The target was the nitrite reductase (NAD(P)H) small subunit from Gammaproteobacteria.

Target sequence: MSQLTSNDGQPNWVKVADKSQLFPNTGVCALVNQQQIAIFWDQHKDQLFAVSNYCPFSKANVLSRGLIGDYQGQSMLAAPTYKQRFNLETGECFDDEHVSIAVYPIKESNGEILIAA

Starting antibody Fv, with VH and VL each numbered sequentially: VH: EVQLVQSGAEVKKPGASVKVSCKASGYGSSGRYSHWVRQAPGQGLEWIGGIVTIHGNTKYRQKFQGRVTMTADTSTSTVYMELSSLRSEDTAVYYCARKRIDRYRNVTSPSFAVWGQGTLVTVSS VL: DVQVTQSPSSLSASVGDRVTITCRSSQSVLSEGGINVLSWYLHKPGKAPQLLIYEASKRESGVPDRFSGSGSGTDFTLTISSLQPEDFATYYCMQSLDDPYTFGQGTKVEIK

In silico complex, binder last:
């Protein structure tokens, strides 16, 4: 009985893409448990990030169309349209302390991209 | 985990200025918001203001507007609060504070999970 | 400014007692995202304040489970289910939805 053997808090990794489907510094969107998740590959740092595709400022699922950059060694996402900036590691908005976006555990394993959502 | 270390105690005359530093280190030291809170003897906690370190934009409680200046040096992960035209009622312990940055505990409101040790500023004639 | 009022201003209690402190804000602290932007702190002389509860009801890591928070909108409660010797302190709530951030006036919990 899987419910009884669950270790509470264990990530449930879901394959969302092959690594070959990602483009450097360009977001792709995946649907995971009916949630749109934006995936970014920061090629310079060779790091993966997974964030909600929903932008709380535009109130639309658009963050995969944002641009990533670097600020003092930290990967940053600029939202389309209004260009609010989010820390890709923490989800914190640089421009409004009351705003953040969800950040998800992400990894590459054997050429596959896995997200815990 | 982020840690905040403040500069040491200061004794000042009325009319002088004081500048208190707060250095962040550890995981989450890259947080973008830093706040200052004080407690005068026998009084409660009082928010003074905050700074967005990436741009230096500030917000101050109205009673401090015109007397307080907050600045940031991102290269050293240090924020500063300068309070001018000091009065005896400015005698207080001054704290820097910020929220905890916890990757994967994503939606957080601004609450002060991390505090500096406090800096006593004494204003006496 | 959002006014935040705590009740009582002080109380006396014995180890093992259940303690309840209330916090009322002059306007709702419920954000558009459905989060109550209210936090509770413990403060002892000579030490930095310690976060106990954030977002009205979420316990900060390392805080004992005898501390709990409840409420929504304008009315909030901090409960200490069984007071311990280290819990004698002054407690503050803070709203941080709107600028300026405002603390309650504090509740001093003293040994009876």

All structures and changes in binding were computational predictions, and none was checked by experiment.

The first candidate carried VL p.Tyr101Arg in CDR-L3, where the tyrosine had hydrogen-bonded to target Glu97. It was predicted to bind worse than the starting parent sequence. No reliable pose emerged to explain this. Arginine can pair with glutamate, so the difficulty may have been its length or shape rather than its charge.

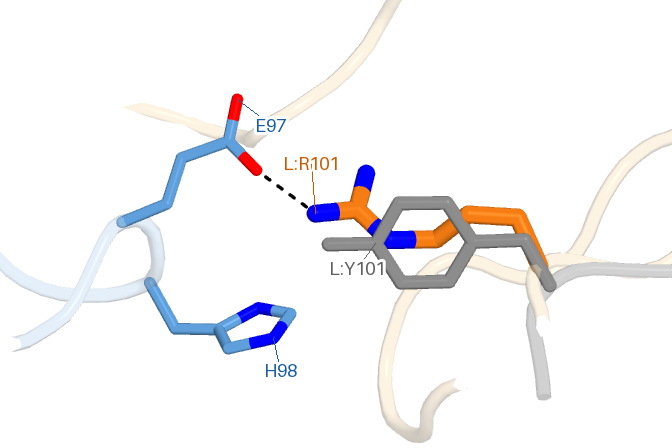
VL p.Tyr101Arg near target Glu97 and His98, with the old side chain gray, the new one orange and target residues blue. Dashes in these pictures mark polar contacts in a single prediction; the text follows the consensus of the predictions, so the two can differ.

The second candidate combined VH p.Ser30Glu in CDR-H1 with VH p.Lys99Gln in CDR-H3. The serine had grazed target Gln74, while the lysine had lain against target Glu92 in a salt bridge. Together the substitutions were predicted to impair binding, and the complex could not be modelled with confidence. Both made the antibody more negative, which probably suited this acidic surface poorly.

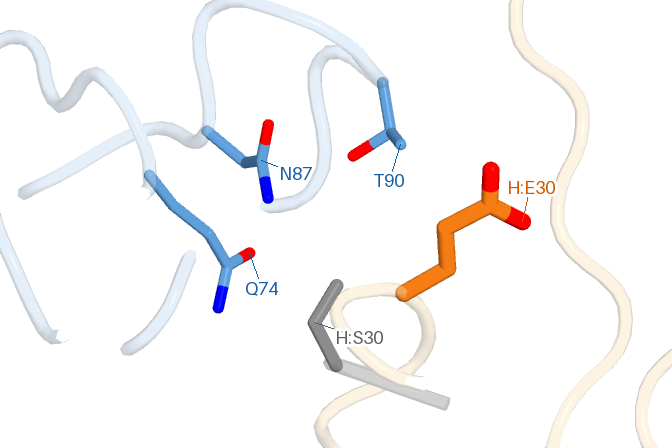
VH p.Ser30Glu overlaid on the parent pose, with target Gln74, Asn87 and Thr90.

Next, VH p.Tyr33Leu in CDR-H1 was paired with VL p.Leu97Tyr in CDR-L3. VH Tyr33 had rested on target Glu97 and hydrogen-bonded to the backbone of target Cys93, Phe94, Asp96 and Glu97. The VL Leu97 backbone had bonded to target His98. The pair was predicted to be damaging. The new contacts were uncertain, but losing the hydroxyl that held the target loop was a plausible cause.

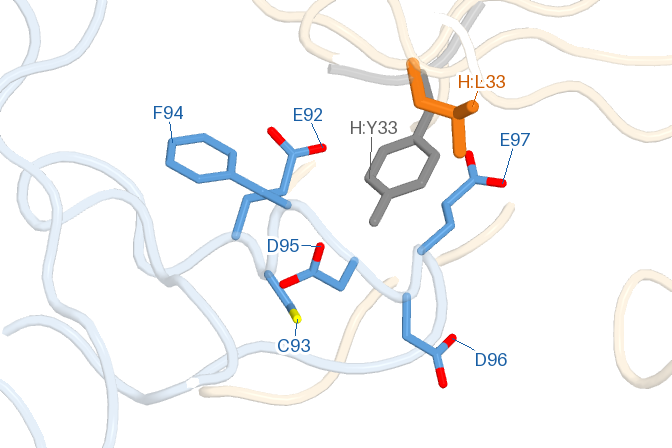
VH p.Tyr33Leu overlaid on the parent pose, with target Glu92 through Glu97.

VH p.His35Lys replaced a CDR-H1 histidine that had hydrogen-bonded to target Glu97. Worse binding was predicted, without a dependable pose. A long, flexible lysine may have been unable to reproduce the bonding geometry of the compact ring, despite its complementary charge.

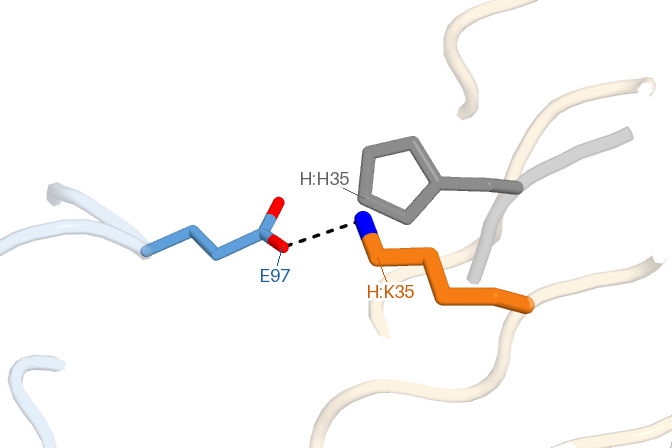
VH p.His35Lys beside target Glu97.

The fifth candidate joined VH p.Tyr33Leu to VH p.Ile54Trp in CDR-H2. The tyrosine had bonded to the target's loop backbone, and the isoleucine had sat against target Tyr71 and Phe94. This candidate was predicted to bind worse, and its placement remained unresolved. Lost hydrogen bonds, crowding by the bulky tryptophan or both could have been responsible.

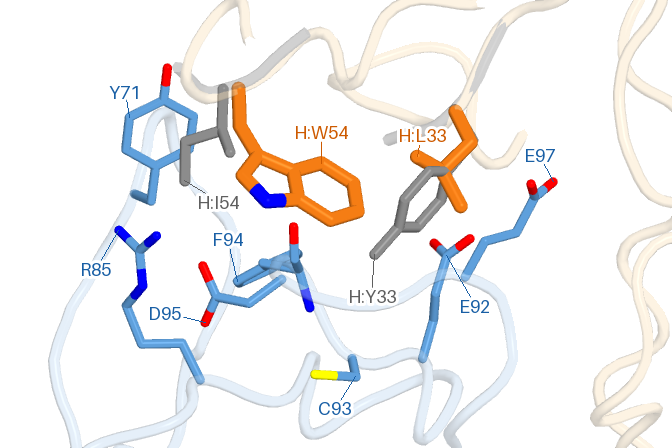
VH p.Ile54Trp and VH p.Tyr33Leu overlaid on the parent pose, near target Tyr71, Phe94 and Glu97.

VH p.Tyr33Asn, at the same loop-binding tyrosine, came with VL p.Ser96Thr in CDR-L3, where the serine backbone had hydrogen-bonded to target His98. The combination was predicted to impair binding and gave no trustworthy pose. Asparagine, although polar, was probably too short to replace tyrosine. Every substitution of VH Tyr33 had a companion, however, so its own cost was not isolated.

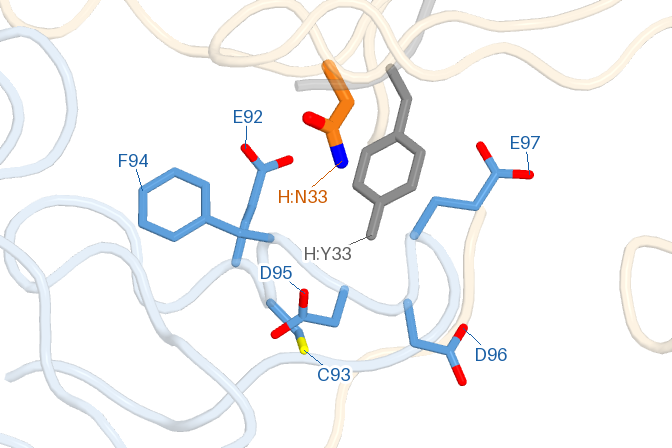
VH p.Tyr33Asn with target Glu92 through Glu97.

The seventh candidate changed adjacent CDR-H2 residues through VH p.Ile54Val and VH p.His55Thr. The isoleucine had contacted target Tyr71 and Phe94, whereas the histidine had only brushed target Arg85 and Asp95. The change was predicted to be damaging. No clear arrangement was obtained, but the smaller side chains may have covered the aromatic patch less fully.

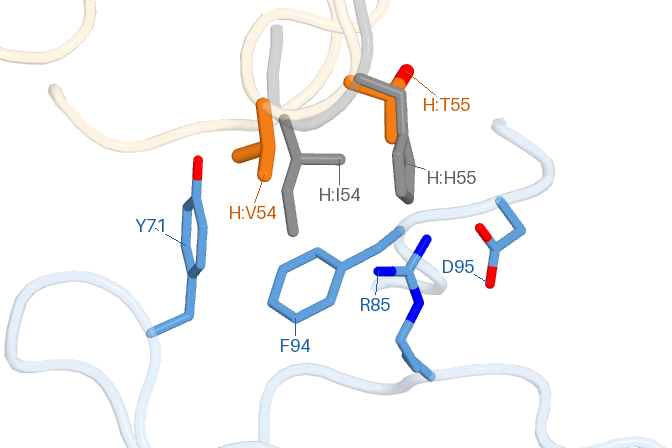
VH p.Ile54Val and VH p.His55Thr overlaid on the parent pose, with target Tyr71, Arg85, Phe94 and Asp95.

In CDR-H3, VH p.Tyr104Ile replaced a ring that had leaned on target Pro105. The candidate was predicted to bind worse, and its contacts could not be assigned. Aromatic faces often stack well on proline, an interaction that branched isoleucine presumably could not match.

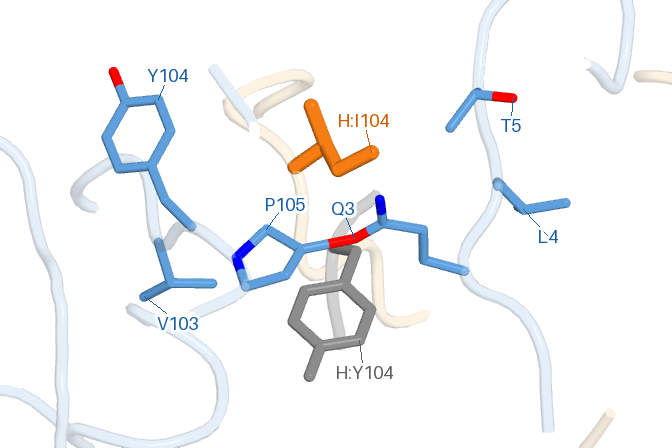
VH p.Tyr104Ile near target Val103, Tyr104 and Pro105.

Also in CDR-H3, VH p.Ile101Leu accompanied VH p.Pro110Glu. The isoleucine had touched target Thr90, and the proline had nestled against target Glu97 and His98. Impaired binding was predicted, with no settled pose, so the starting Fv remained the parent sequence. The new glutamate may have repelled target Glu97, though a looser loop or the different branching of leucine could also have mattered.

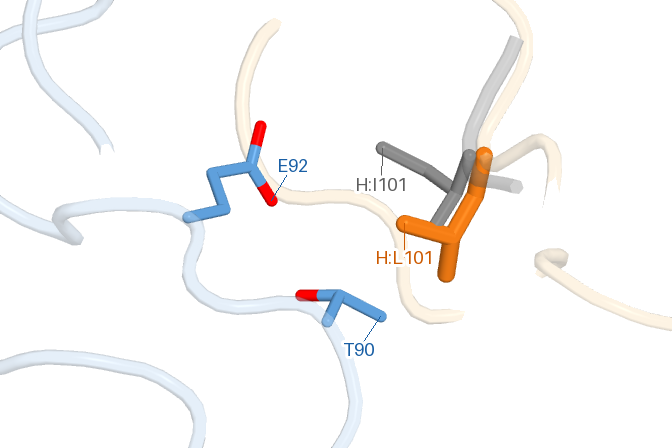
VH p.Ile101Leu overlaid on the parent pose, with target Thr90 and Glu92.

The tenth candidate carried VL p.Gly33Tyr in CDR-L1, where glycine had made no consistent target contact. It was predicted to bind far better and became the parent sequence. The tyrosine lay against target Val99, probably burying a hydrophobic surface that glycine could not reach. Elsewhere, VH His55 gained a hydrogen bond to the target Phe94 backbone, VH Ile54 met target Gln74, and VH Lys99 met target Glu97. VH Asn106 lost its packing against target Ala102.

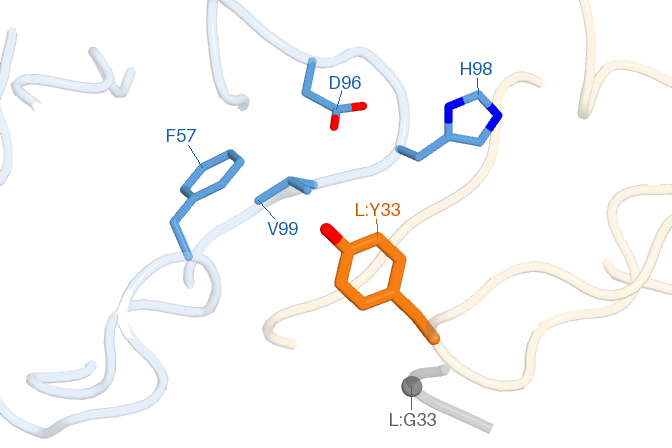
VL p.Gly33Tyr with target Phe57, Asp96, His98 and Val99.

VH p.Arg32Leu exchanged a CDR-H1 arginine that, in this parent sequence, had formed a salt bridge with target Glu92. The substitution was predicted to be advantageous and was carried forward. Leucine fitted against target Asn87, Glu92 and Phe94, and its backbone hydrogen-bonded to that glutamate. Close packing beside the aromatic ring apparently outweighed the charge pair. VH Ser30 also gained a hydrogen bond to target Glu89, while the contacts lost included one between VH Thr74 and target Gln72.

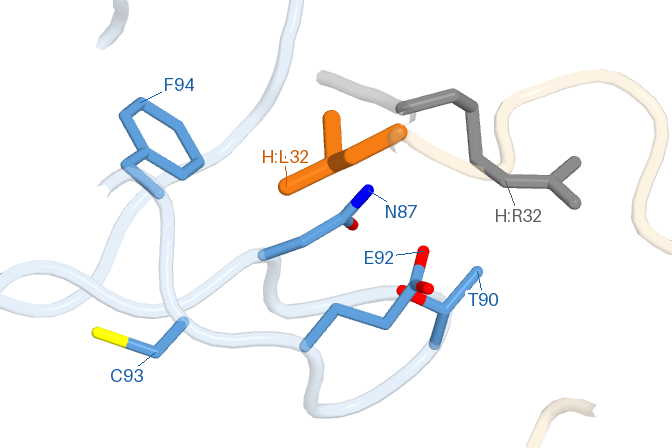
VH p.Arg32Leu near target Asn87, Glu92 and Phe94.

The twelfth candidate introduced VL p.Tyr33Leu at the CDR-L1 ring covering target Val99. It was predicted to bind worse, so tyrosine stayed. Leucine only skimmed target Pro56, His98 and Val99. VH Ile54 picked up contacts with target Gln72 and Gln74, but others disappeared, including that of VL Val37 with target His98. Hydrophobicity alone seemed insufficient without the reach and flat face of the ring.

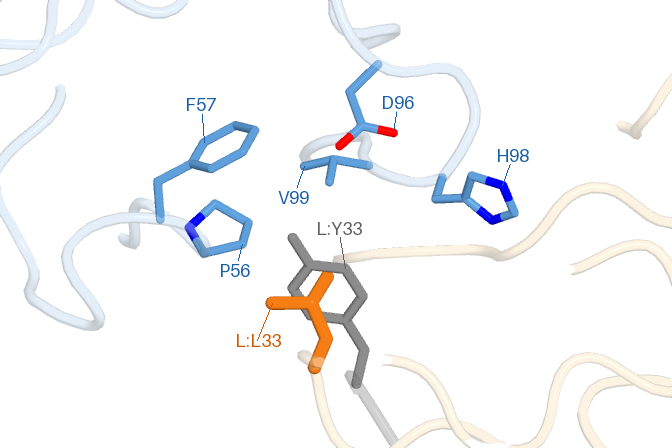
VL p.Tyr33Leu near target Pro56, His98 and Val99.

VH p.Leu32Ile was then combined with VL p.Tyr101Lys. The leucine had touched target Asn87, Glu92 and Phe94, and the tyrosine had hydrogen-bonded to target Glu97. The pair was predicted to improve binding, and both entered the parent sequence. Isoleucine kept the backbone hydrogen bond and the packing against target Glu92 and Phe94, while lysine formed a salt bridge with target Glu97. At target His98, a bond from the VL Leu97 backbone returned and the VL Val37 contact was lost. The slimmer lysine may have fitted where arginine had not, but the parent sequence differed from that of the first candidate, and neither substitution was tested alone.

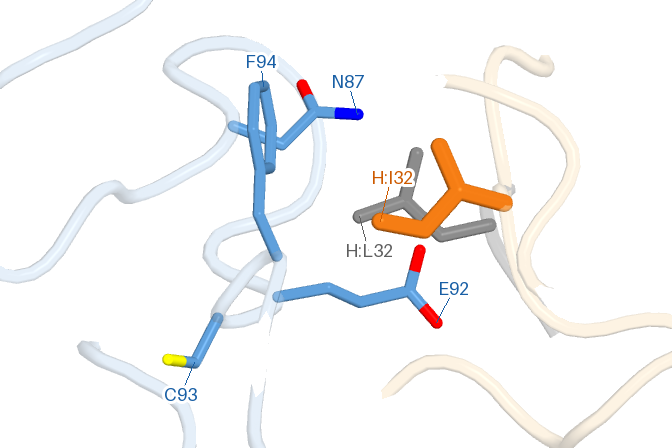
VH p.Leu32Ile with target Asn87, Glu92, Cys93 and Phe94.

VH p.Ile101Pro altered the CDR-H3 residue that had rested on target Thr90. It was predicted to be severely damaging and was not kept. Proline scarcely reached the threonine, VH Lys99 shifted its packing from target Glu97 to Glu92, and VH His55 lost contact with target Tyr71. Shorter reach and a constrained backbone probably both contributed.

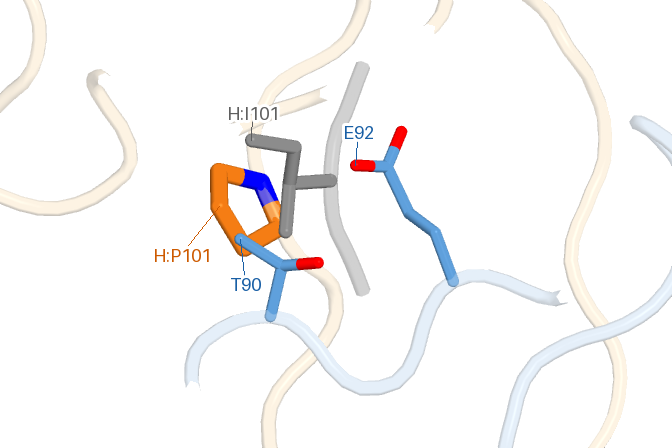
VH p.Ile101Pro with target Thr90 and Glu92.

The best design overall was the thirteenth candidate, which was predicted to bind far better than the starting Fv and had a confidently modelled interface. Its net substitutions were VH p.Arg32Ile, VL p.Gly33Tyr and VL p.Tyr101Lys.

Final sequence: VH: EVQLVQSGAEVKKPGASVKVSCKASGYGSSGIYSHWVRQAPGQGLEWIGGIVTIHGNTKYRQKFQGRVTMTADTSTSTVYMELSSLRSEDTAVYYCARKRIDRYRNVTSPSFAVWGQGTLVTVSS VL: DVQVTQSPSSLSASVGDRVTITCRSSQSVLSEYGINVLSWYLHKPGKAPQLLIYEASKRESGVPDRFSGSGSGTDFTLTISSLQPEDFATYYCMQSLDDPKTFGQGTKVEIK

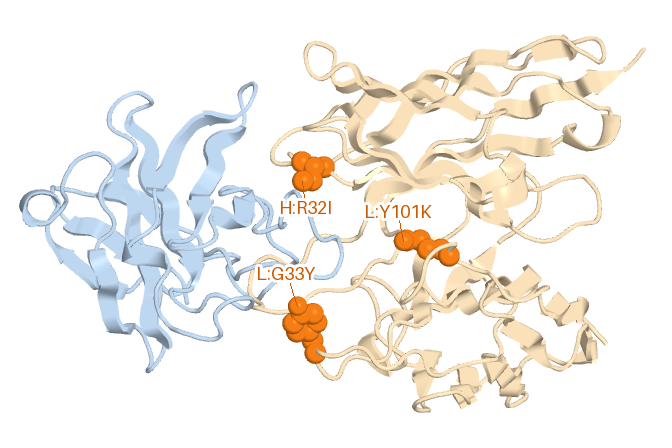
The final complex, with the target pale blue, the antibody pale orange and side chains that differ from the start as orange spheres.

The predictions favored a binder that surrounded the acidic target loop from Glu89 to Val99. Target Glu97 was central, taking a hydrogen bond from VH His35 and a salt bridge from VL Lys101, with VH Lys99 and VH Pro110 alongside, while VH Tyr33 bonded to the loop backbone. Around this polar core, the preferred side chains were an aromatic ring at VL 33 over target Val99, a branched aliphatic residue at VH 32 beside target Phe94, isoleucine at VH 101 against target Thr90 and tyrosine at VH 104 against target Pro105. VH Ile54 covered target Tyr71 and Phe94.

Single substitutions argued against aliphatic replacements for the rings at VL 33 and VH 104, lysine at VH 35, arginine at VL 101 and especially proline at VH 101. Paired substitutions argued less directly against adding acidic residues, replacing VH Tyr33 or resizing VH Ile54. Even on this acidic surface, the predictions appeared to favor positive charge only where the side chain also fitted.